# Fitting an antibody to an EthD family reductase

How does an antibody cover an oily patch without stranding the charges around it? This site on an EthD family reductase from Catalinimonas poses that problem, with methionines and other hydrophobic side chains lying among acidic residues on helices, strands and loops. All structures and outcomes here come from computation, and none from an experiment.

Target: MSKVVFIIFRKAGFSHEDCIAELRSDRHISIVSKVKGLNKEILNDVKPNANPNAPDAIGELWFDHDEAMTLAMSSPEMVAANEDASTFLDMEKTYAVMVDEYDNMG

Starting antibody Fv: VH: QVQLQQPGAELVKPGASVKVSCKASGYTFIFSDLYWVKQRPGQGLEWIGRILPYTGDINYNQKFKGKATLTVDKSSSTAYMQLSSLTSEDSAVYYCAINSIFRMPFILYWGQGTSVTVSS VL: DIVMTQSQKFMSTSVGDRVSVTCKASQNIDKILAWYQQKPGQSPKALIYSATNRKSGVPDRFTGSGSGTDFTLTISNVQSEDLAEYFCQQYTSDVITFGAGTKLELK

The two are predicted to dock like this:
Amino acid sequence: MSKVVFIIFRKAGFSHEDCIAELRSDRHISIVSKVKGLNKEILNDVKPNANPNAPDAIGELWFDHDEAMTLAMSSPEMVAANEDASTFLDMEKTYAVMVDEYDNMG
Amino acid sequence: QVQLQQPGAELVKPGASVKVSCKASGYTFIFSDLYWVKQRPGQGLEWIGRILPYTGDINYNQKFKGKATLTVDKSSSTAYMQLSSLTSEDSAVYYCAINSIFRMPFILYWGQGTSVTVSS
Amino acid sequence: DIVMTQSQKFMSTSVGDRVSVTCKASQNIDKILAWYQQKPGQSPKALIYSATNRKSGVPDRFTGSGSGTDFTLTISNVQSEDLAEYFCQQYTSDVITFGAGTKLELK
Repeated sequence: MSKVVFIIFRKAGFSHEDCIAELRSDRHISIVSKVKGLNKEILNDVKPNANPNAPDAIGELWFDHDEAMTLAMSSPEMVAANEDASTFLDMEKTYAVMVDEYDNMG
Repeated sequence: QVQLQQPGAELVKPGASVKVSCKASGYTFIFSDLYWVKQRPGQGLEWIGRILPYTGDINYNQKFKGKATLTVDKSSSTAYMQLSSLTSEDSAVYYCAINSIFRMPFILYWGQGTSVTVSS
Repeated sequence: DIVMTQSQKFMSTSVGDRVSVTCKASQNIDKILAWYQQKPGQSPKALIYSATNRKSGVPDRFTGSGSGTDFTLTISNVQSEDLAEYFCQQYTSDVITFGAGTKLELK
């Protein structure tokens, strides 16, 4: 399985709590759920810390393979999800990375 | 810093073909939607096609099917657009432009453009 | 294709004025619209994404508004460096389309 990891920063004028509430809202979740090939979505609410560069959240979208993930990230459904996110996220600070996962204990 | 390098000008004869290059640096080439756009004076901007280098997925504007052929060389991070059977209607500035699938806002970053002149 | 219409090809203005460039989509595109500035001999540069969000480094005098089919780029307190061509672009799908452009000229 493949995943995209989002490093998420709130839009100016939003509190951390409001940003998390928007990410967890039925509106946002229903839009994201339309992304084709999406197996799982995980939201990590980042705990308070002193680092001024810390994100508000870390999102994970899971897919079967890198090709399916890449097509999904370029899709109209993902464009719609990003446009909804633009109402409560800082879209220039927020970014995504594709990762290879190694289970060093498994 | 995204940079797209295009040749400044190409002079070509009617009926010939031309291959315009677009070399990407400062960003991951294979994970970017890469667009080609035509601009004639007074005609605005006209989308030609899109290629996603990682998958090889290509979409053409129907108007440019048979006129334009999009390819990529992943090893050199270079995209190409070939224009065939050139006429005076093909004289224009041609831009490559990219949007990373990993940068959140859909913002196109543009090359400097290539002026293609088809001399009669 | 989604047709993007900019009804004004030219607009005359003076430094210090407020000007509004309009763009109409042939169908609902929600807020999936960007604005670009192009100066003579230069490539387009992004100003606004998602209809209303200013790209970093763009002066606050540039404001995007609208949703659905009707969109506006407003320039308050026009400066001489703002004399350029402005075009809208929709990106709702794999097909992108542009307005024909509006050239802002000094009176």

Each step alters the template, the best design so far, and is compared with it. Antibody residues are marked VH or VL and numbered sequentially along each chain; unmarked residues are the target's.

## Step 1: VH 102 and VL 56

VH Phe102 packs against Val4, Met73, Ala96 and Met98, pairing its backbone with Ala96, while VL Ser56 hydrogen-bonds to Glu92. What follows from swapping VH phenylalanine 102 to tryptophan and VL serine 56 to tyrosine?

Result: The variant ranks far lower. VH Trp102 keeps the same partners, and VL Tyr56 trades one Glu92 bond for one to Asp90. The contacts hardly explain so large a drop.

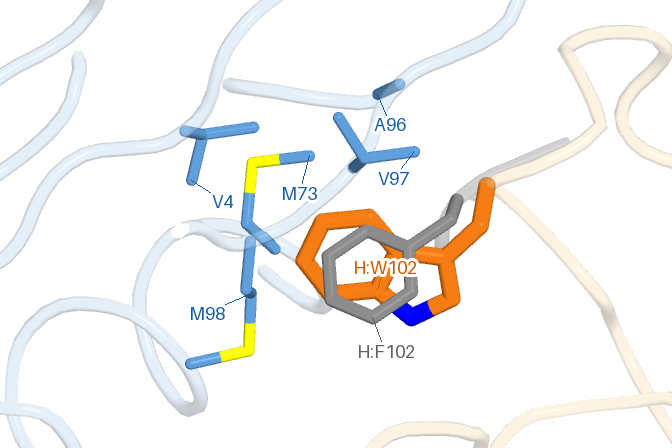
VH Phe102 to tryptophan beside Val4, Met73, Ala96 and Met98, with the old side chain gray, the new orange and the target blue. Throughout, dashed lines are the polar contacts of just the one model drawn; the discussion ignores those that don't recur across predictions.

## Step 2: VH 31 and VL 53

VH Phe31 rests on Met98, and VL Asn53 hydrogen-bonds to Lys11 and the Ser86 backbone. How do VH phenylalanine 31 to glycine and VL asparagine 53 to methionine fare?

Result: A much weaker binder is expected. VH Gly31 has no steady contact and VL Met53 only grazes Lys11. Either loss could be responsible.

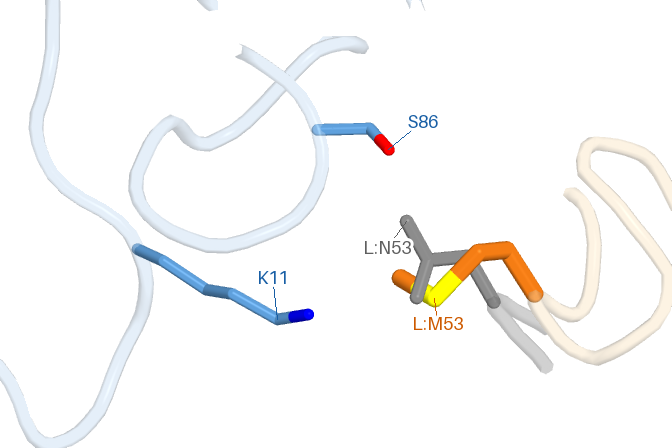
VL Asn53 to methionine, with Lys11 and Ser86.

## Step 3: VH 54, VH 101 and VL 56

VH Tyr54 covers Asp66 and Thr70, VH Ile101 meets Thr70, Met73 and Ser74, and VL Ser56 bonds to Glu92. What about VH tyrosine 54 to valine, VH isoleucine 101 to tyrosine and VL serine 56 to alanine?

Result: The trio is computed to be very unfavorable. VH Val54 loses Asp66, VL Ala56 keeps only its backbone bond, and VH Tyr101 leaves the helix, perhaps being too bulky.

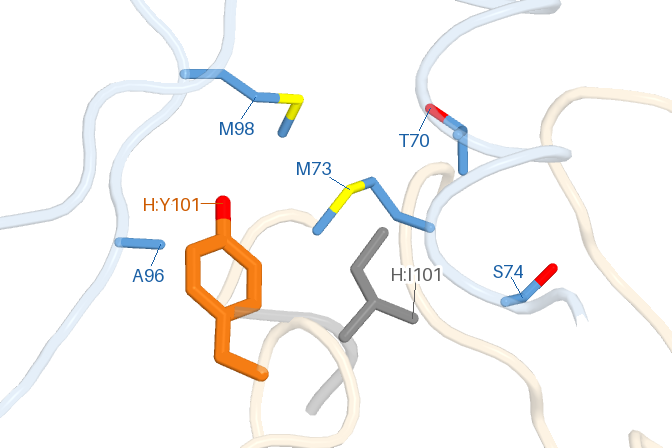
VH Ile101 to tyrosine, with Thr70, Met73, Ser74 and Ala96.

## Step 4: VH 50 and VL 91

VH Arg50 brushes Ser74, while VL Tyr91 packs against Val79 and Glu83 and hydrogen-bonds to the latter. Where do VH arginine 50 to glycine and VL tyrosine 91 to arginine lead?

Result: This design ranks far lower. The antibody shifts, and neither new residue holds a contact. A flexible charged chain probably substitutes poorly for a ring lying against valine.

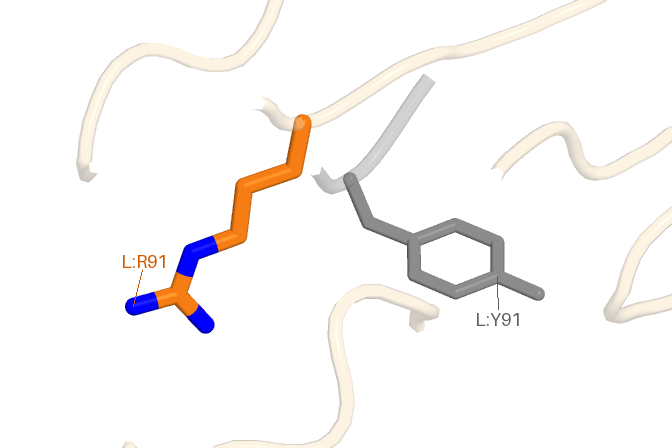
VL Tyr91 to arginine, with the old binder overlaid on the new pose.

## Step 5: VH 101 and VL 53

VH Ile101 lies against the Met73 helix, and VL Asn53 links Lys11 and Ser86. What happens with VH isoleucine 101 to glutamine and VL asparagine 53 to threonine?

Result: Binding is expected to be weaker. The pose moves, leaving VH Gln101 loosely near Glu92, Thr94 and Tyr95, and VL Thr53 without hydrogen bonds. A polar amide may suit the methionine surface poorly.

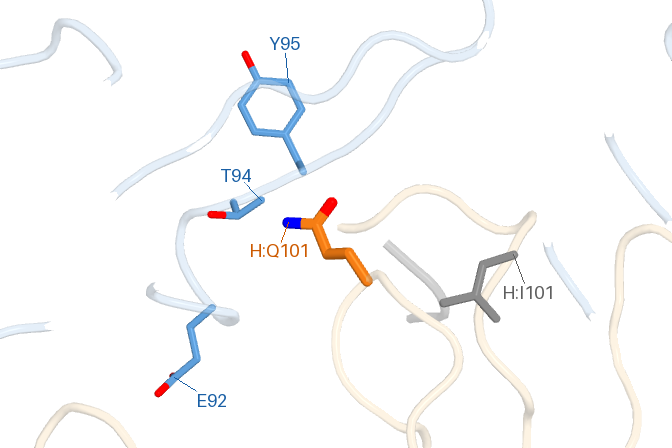
VH Ile101 to glutamine near Glu92, Thr94 and Tyr95, with the old binder overlaid on the new pose.

## Step 6: VL 32 and VL 53

VL Ile32 sits on Val79 and Glu83, and VL Asn53 has its two hydrogen bonds. How does VL isoleucine 32 to lysine do alongside VL asparagine 53 to threonine?

Result: The pair ranks much lower. VL Lys32 touches Ala80 and Glu83 but gives up Val79 without gaining a salt bridge, and VL Thr53 again forms no bonds. Both plausibly contribute.

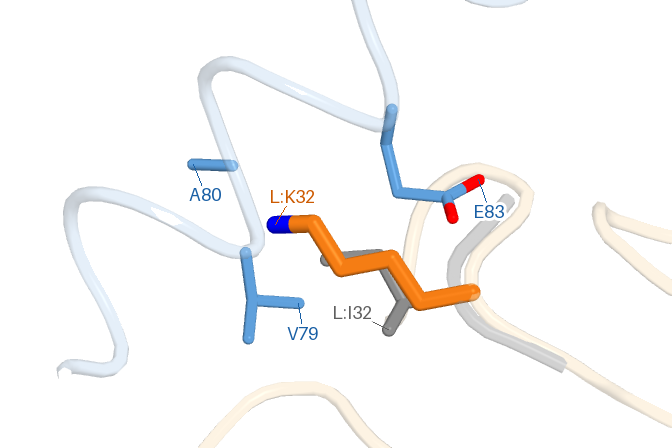
VL Ile32 to lysine, with Val79, Ala80 and Glu83.

## Step 7: VH 52 and VH 57

VH Leu52 leans on Thr70, and VH Asp57 skims Leu71. What comes of VH leucine 52 to aspartate with VH aspartate 57 to arginine?

Result: These swaps are computed to be strongly unfavorable. Both residues make only glancing contact. The aspartate likely sacrifices packing while bringing negative charge toward an acidic helix.

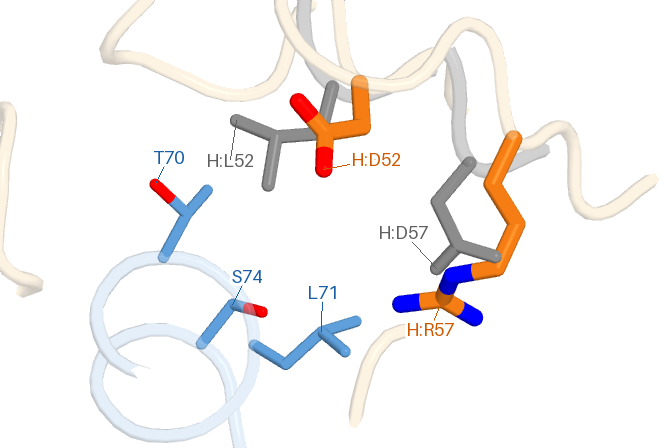
VH Leu52 to aspartate and VH Asp57 to arginine, with Thr70, Leu71 and Ser74.

## Step 8: VH 31 and VH 104

VH Phe31 touches Met98, and VH Met104 nestles among Phe6, Asn82, Met91 and Thr94. How do VH phenylalanine 31 to tyrosine and VH methionine 104 to leucine compare?

Result: The variant ranks lower. VH Tyr31 adds Thr70, VH Leu104 misses Asn82, and VH Ile101 slips off Thr70 and Met73. The tyrosine may be displacing that neighbor.

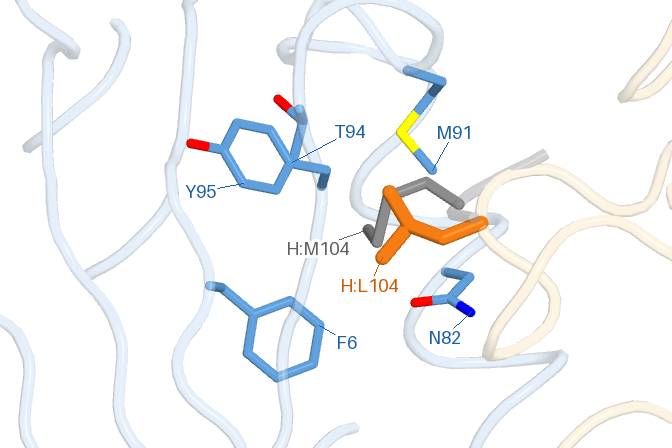
VH Met104 to leucine, with Phe6, Asn82, Met91 and Thr94.

## Step 9: VH 58, VL 30 and VL 31

VH Ile58 and VL Asp30 have no steady contact, and VL Lys31 just reaches Glu83. What do VH isoleucine 58 to threonine, VL aspartate 30 to arginine and VL lysine 31 to arginine bring?

Result: A stronger binder is expected, and it becomes the template. VL Arg31 forms a salt bridge with Glu83 and hydrogen-bonds to its backbone and to Ser86. VL Arg30 lies nearby, while VH Thr58 stays clear. Matching the glutamate's charge is the likely benefit, though no swap is isolated.

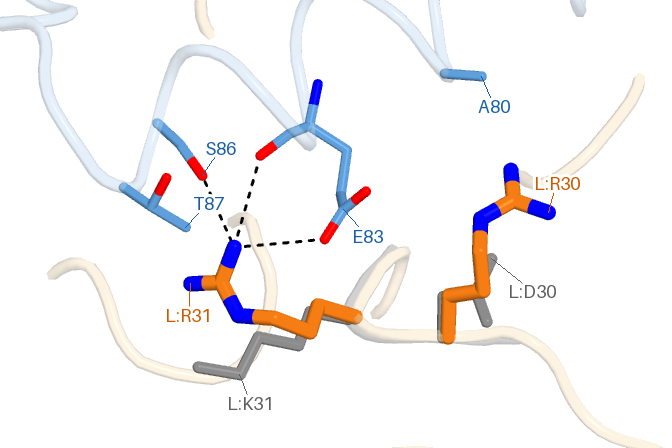
VL Asp30 and VL Lys31 to arginine, with Ala80, Glu83 and Ser86.

## Step 10: VH 33 and VH 101

VH Asp33 hydrogen-bonds to Ser74, which VH Ile101 touches along with Thr70 and Met73. What is the effect of VH aspartate 33 to tyrosine and VH isoleucine 101 to asparagine?

Result: The change is computed to be unfavorable. VH Tyr33 packs against Ser74, and VH Asn101 takes over the hydrogen bond, apparently a poor exchange for covering Met73.

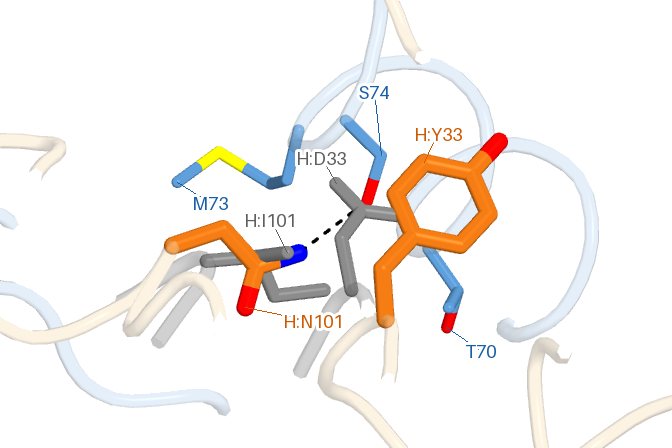
VH Asp33 to tyrosine and VH Ile101 to asparagine, with Thr70, Met73 and Ser74.

## Step 11: VH 55 and VL 93

VH Thr55 contacts Glu67 and Leu71, and VL Ser93 grazes Pro76. Where do VH threonine 55 to arginine and VL serine 93 to tyrosine land?

Result: They rank far lower. VH Arg55 gains a salt bridge with Glu67 and VL Tyr93 packs against Pro76, but contacts with Leu71 and Val4 disappear. The lost hydrophobic packing may outweigh the gains.

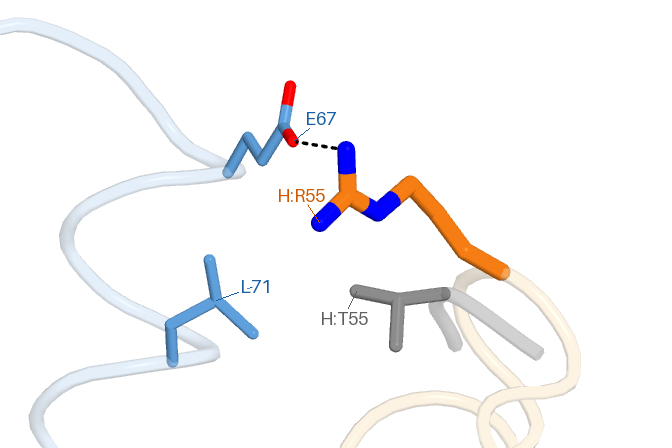
VH Thr55 to arginine, with Glu67 and Leu71.

## Step 12: VL 92 and VL 94

VL Thr92 and VL Asp94 both skim Pro76, the latter also Ser74. What about VL threonine 92 to serine and VL aspartate 94 to leucine?

Result: Weaker binding is expected. VL Ser92 still skims Pro76 and VL Leu94 now packs against it, so the contacts offer no explanation.

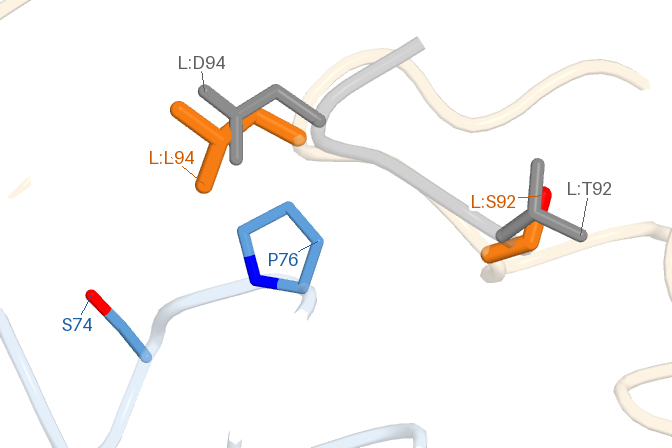
VL Thr92 to serine and VL Asp94 to leucine, with Ser74 and Pro76.

## Step 13: VH 55 and VH 101

VH Thr55 meets Glu67 and Leu71, while VH Ile101 meets Thr70, Met73 and Ser74. How do VH threonine 55 to isoleucine and VH isoleucine 101 to leucine fare?

Result: This design ranks higher and becomes the template. VH Ile55 keeps both partners, and VH Leu101 holds Met73 and Ser74 while releasing Thr70. Isoleucine may complement Leu71 better, though the swaps share the credit.

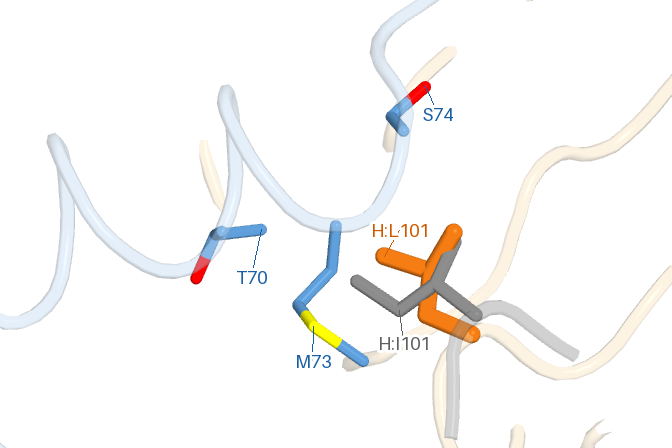
VH Ile101 to leucine, with Thr70, Met73 and Ser74.

## Step 14: VH 54 and VH 103

VH Tyr54 covers Asp66 and Thr70, and VH Arg103 has no steady partner. What follows from VH tyrosine 54 to leucine and VH arginine 103 to glycine?

Result: The pair is computed to be unfavorable. VH Leu54 keeps its contacts and the VH Gly103 backbone bonds to Asn82, but VH Leu101 leaves the helix and VH Phe102 loses its Ala96 pairing. Glycine probably lets this loop rearrange.

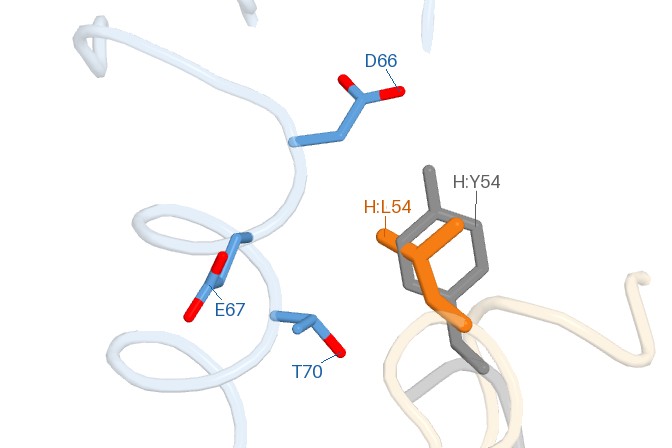
VH Tyr54 to leucine, with Asp66, Glu67 and Thr70.

## Step 15: VH 33 and VH 104

VH Asp33 bonds to Ser74, and VH Met104 now touches Phe6, Met91 and Thr94. What happens with VH aspartate 33 to glutamine and VH methionine 104 to leucine?

Result: The variant is expected to be a stronger binder, and both swaps are kept. VH Gln33 packs against Ser74, VH Leu104 adds Asn82, and VH Tyr54 gains a hydrogen bond to Asp66. The same leucine accompanied a decline in step 8, so the glutamine or the changed surroundings likely matter.

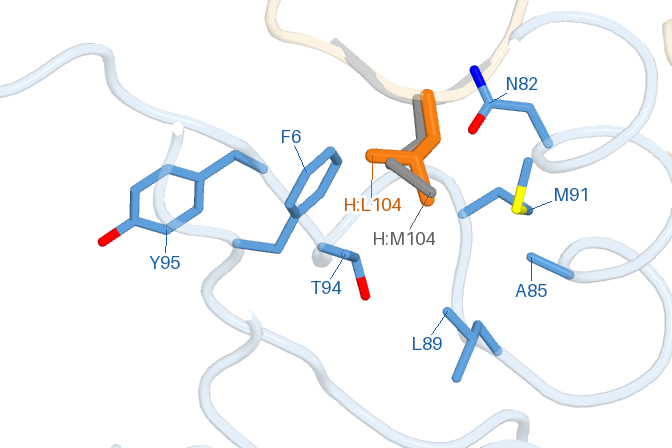
VH Met104 to leucine, with Phe6, Asn82, Met91 and Thr94.

## What this target wants

The best design combines steps 9, 13 and 15. It ranks far higher than the start, and its interface is predicted with confidence.

Final antibody: VH: QVQLQQPGAELVKPGASVKVSCKASGYTFIFSQLYWVKQRPGQGLEWIGRILPYIGDTNYNQKFKGKATLTVDKSSSTAYMQLSSLTSEDSAVYYCAINSLFRLPFILYWGQGTSVTVSS VL: DIVMTQSQKFMSTSVGDRVSVTCKASQNIRRILAWYQQKPGQSPKALIYSATNRKSGVPDRFTGSGSGTDFTLTISNVQSEDLAEYFCQQYTSDVITFGAGTKLELK

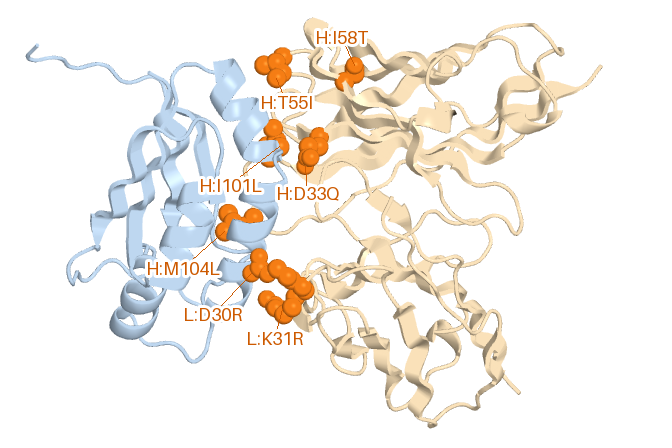
The final complex, with the target pale blue, the binder pale orange and changed side chains as orange spheres.

Because the swaps came in groups, preferences at single positions are inferences. The predictions favor a hydrophobic center: VH Leu101 on Met73, VH Phe102 on Met73 and Met98 with its backbone paired to Ala96, and VH Leu104 against Phe6 and Met91. Around it, they favor nonpolar cover from VH Phe31 on Met98, VH Ile55 on Leu71, and VL Ile32 and VL Tyr91 on Val79.

At the polar edge, they favor arginines at VL 30 and VL 31, both salt-bridged to Glu83 in the final model, with hydroxyls from VH Tyr54 and VL Ser56 for Asp66 and Glu92, and neutral VH Gln33 beside Ser74.

They argue against polar or bulky side chains at VH 101, glycine at VH 103, and charges that displace hydrophobic packing, even when a salt bridge results.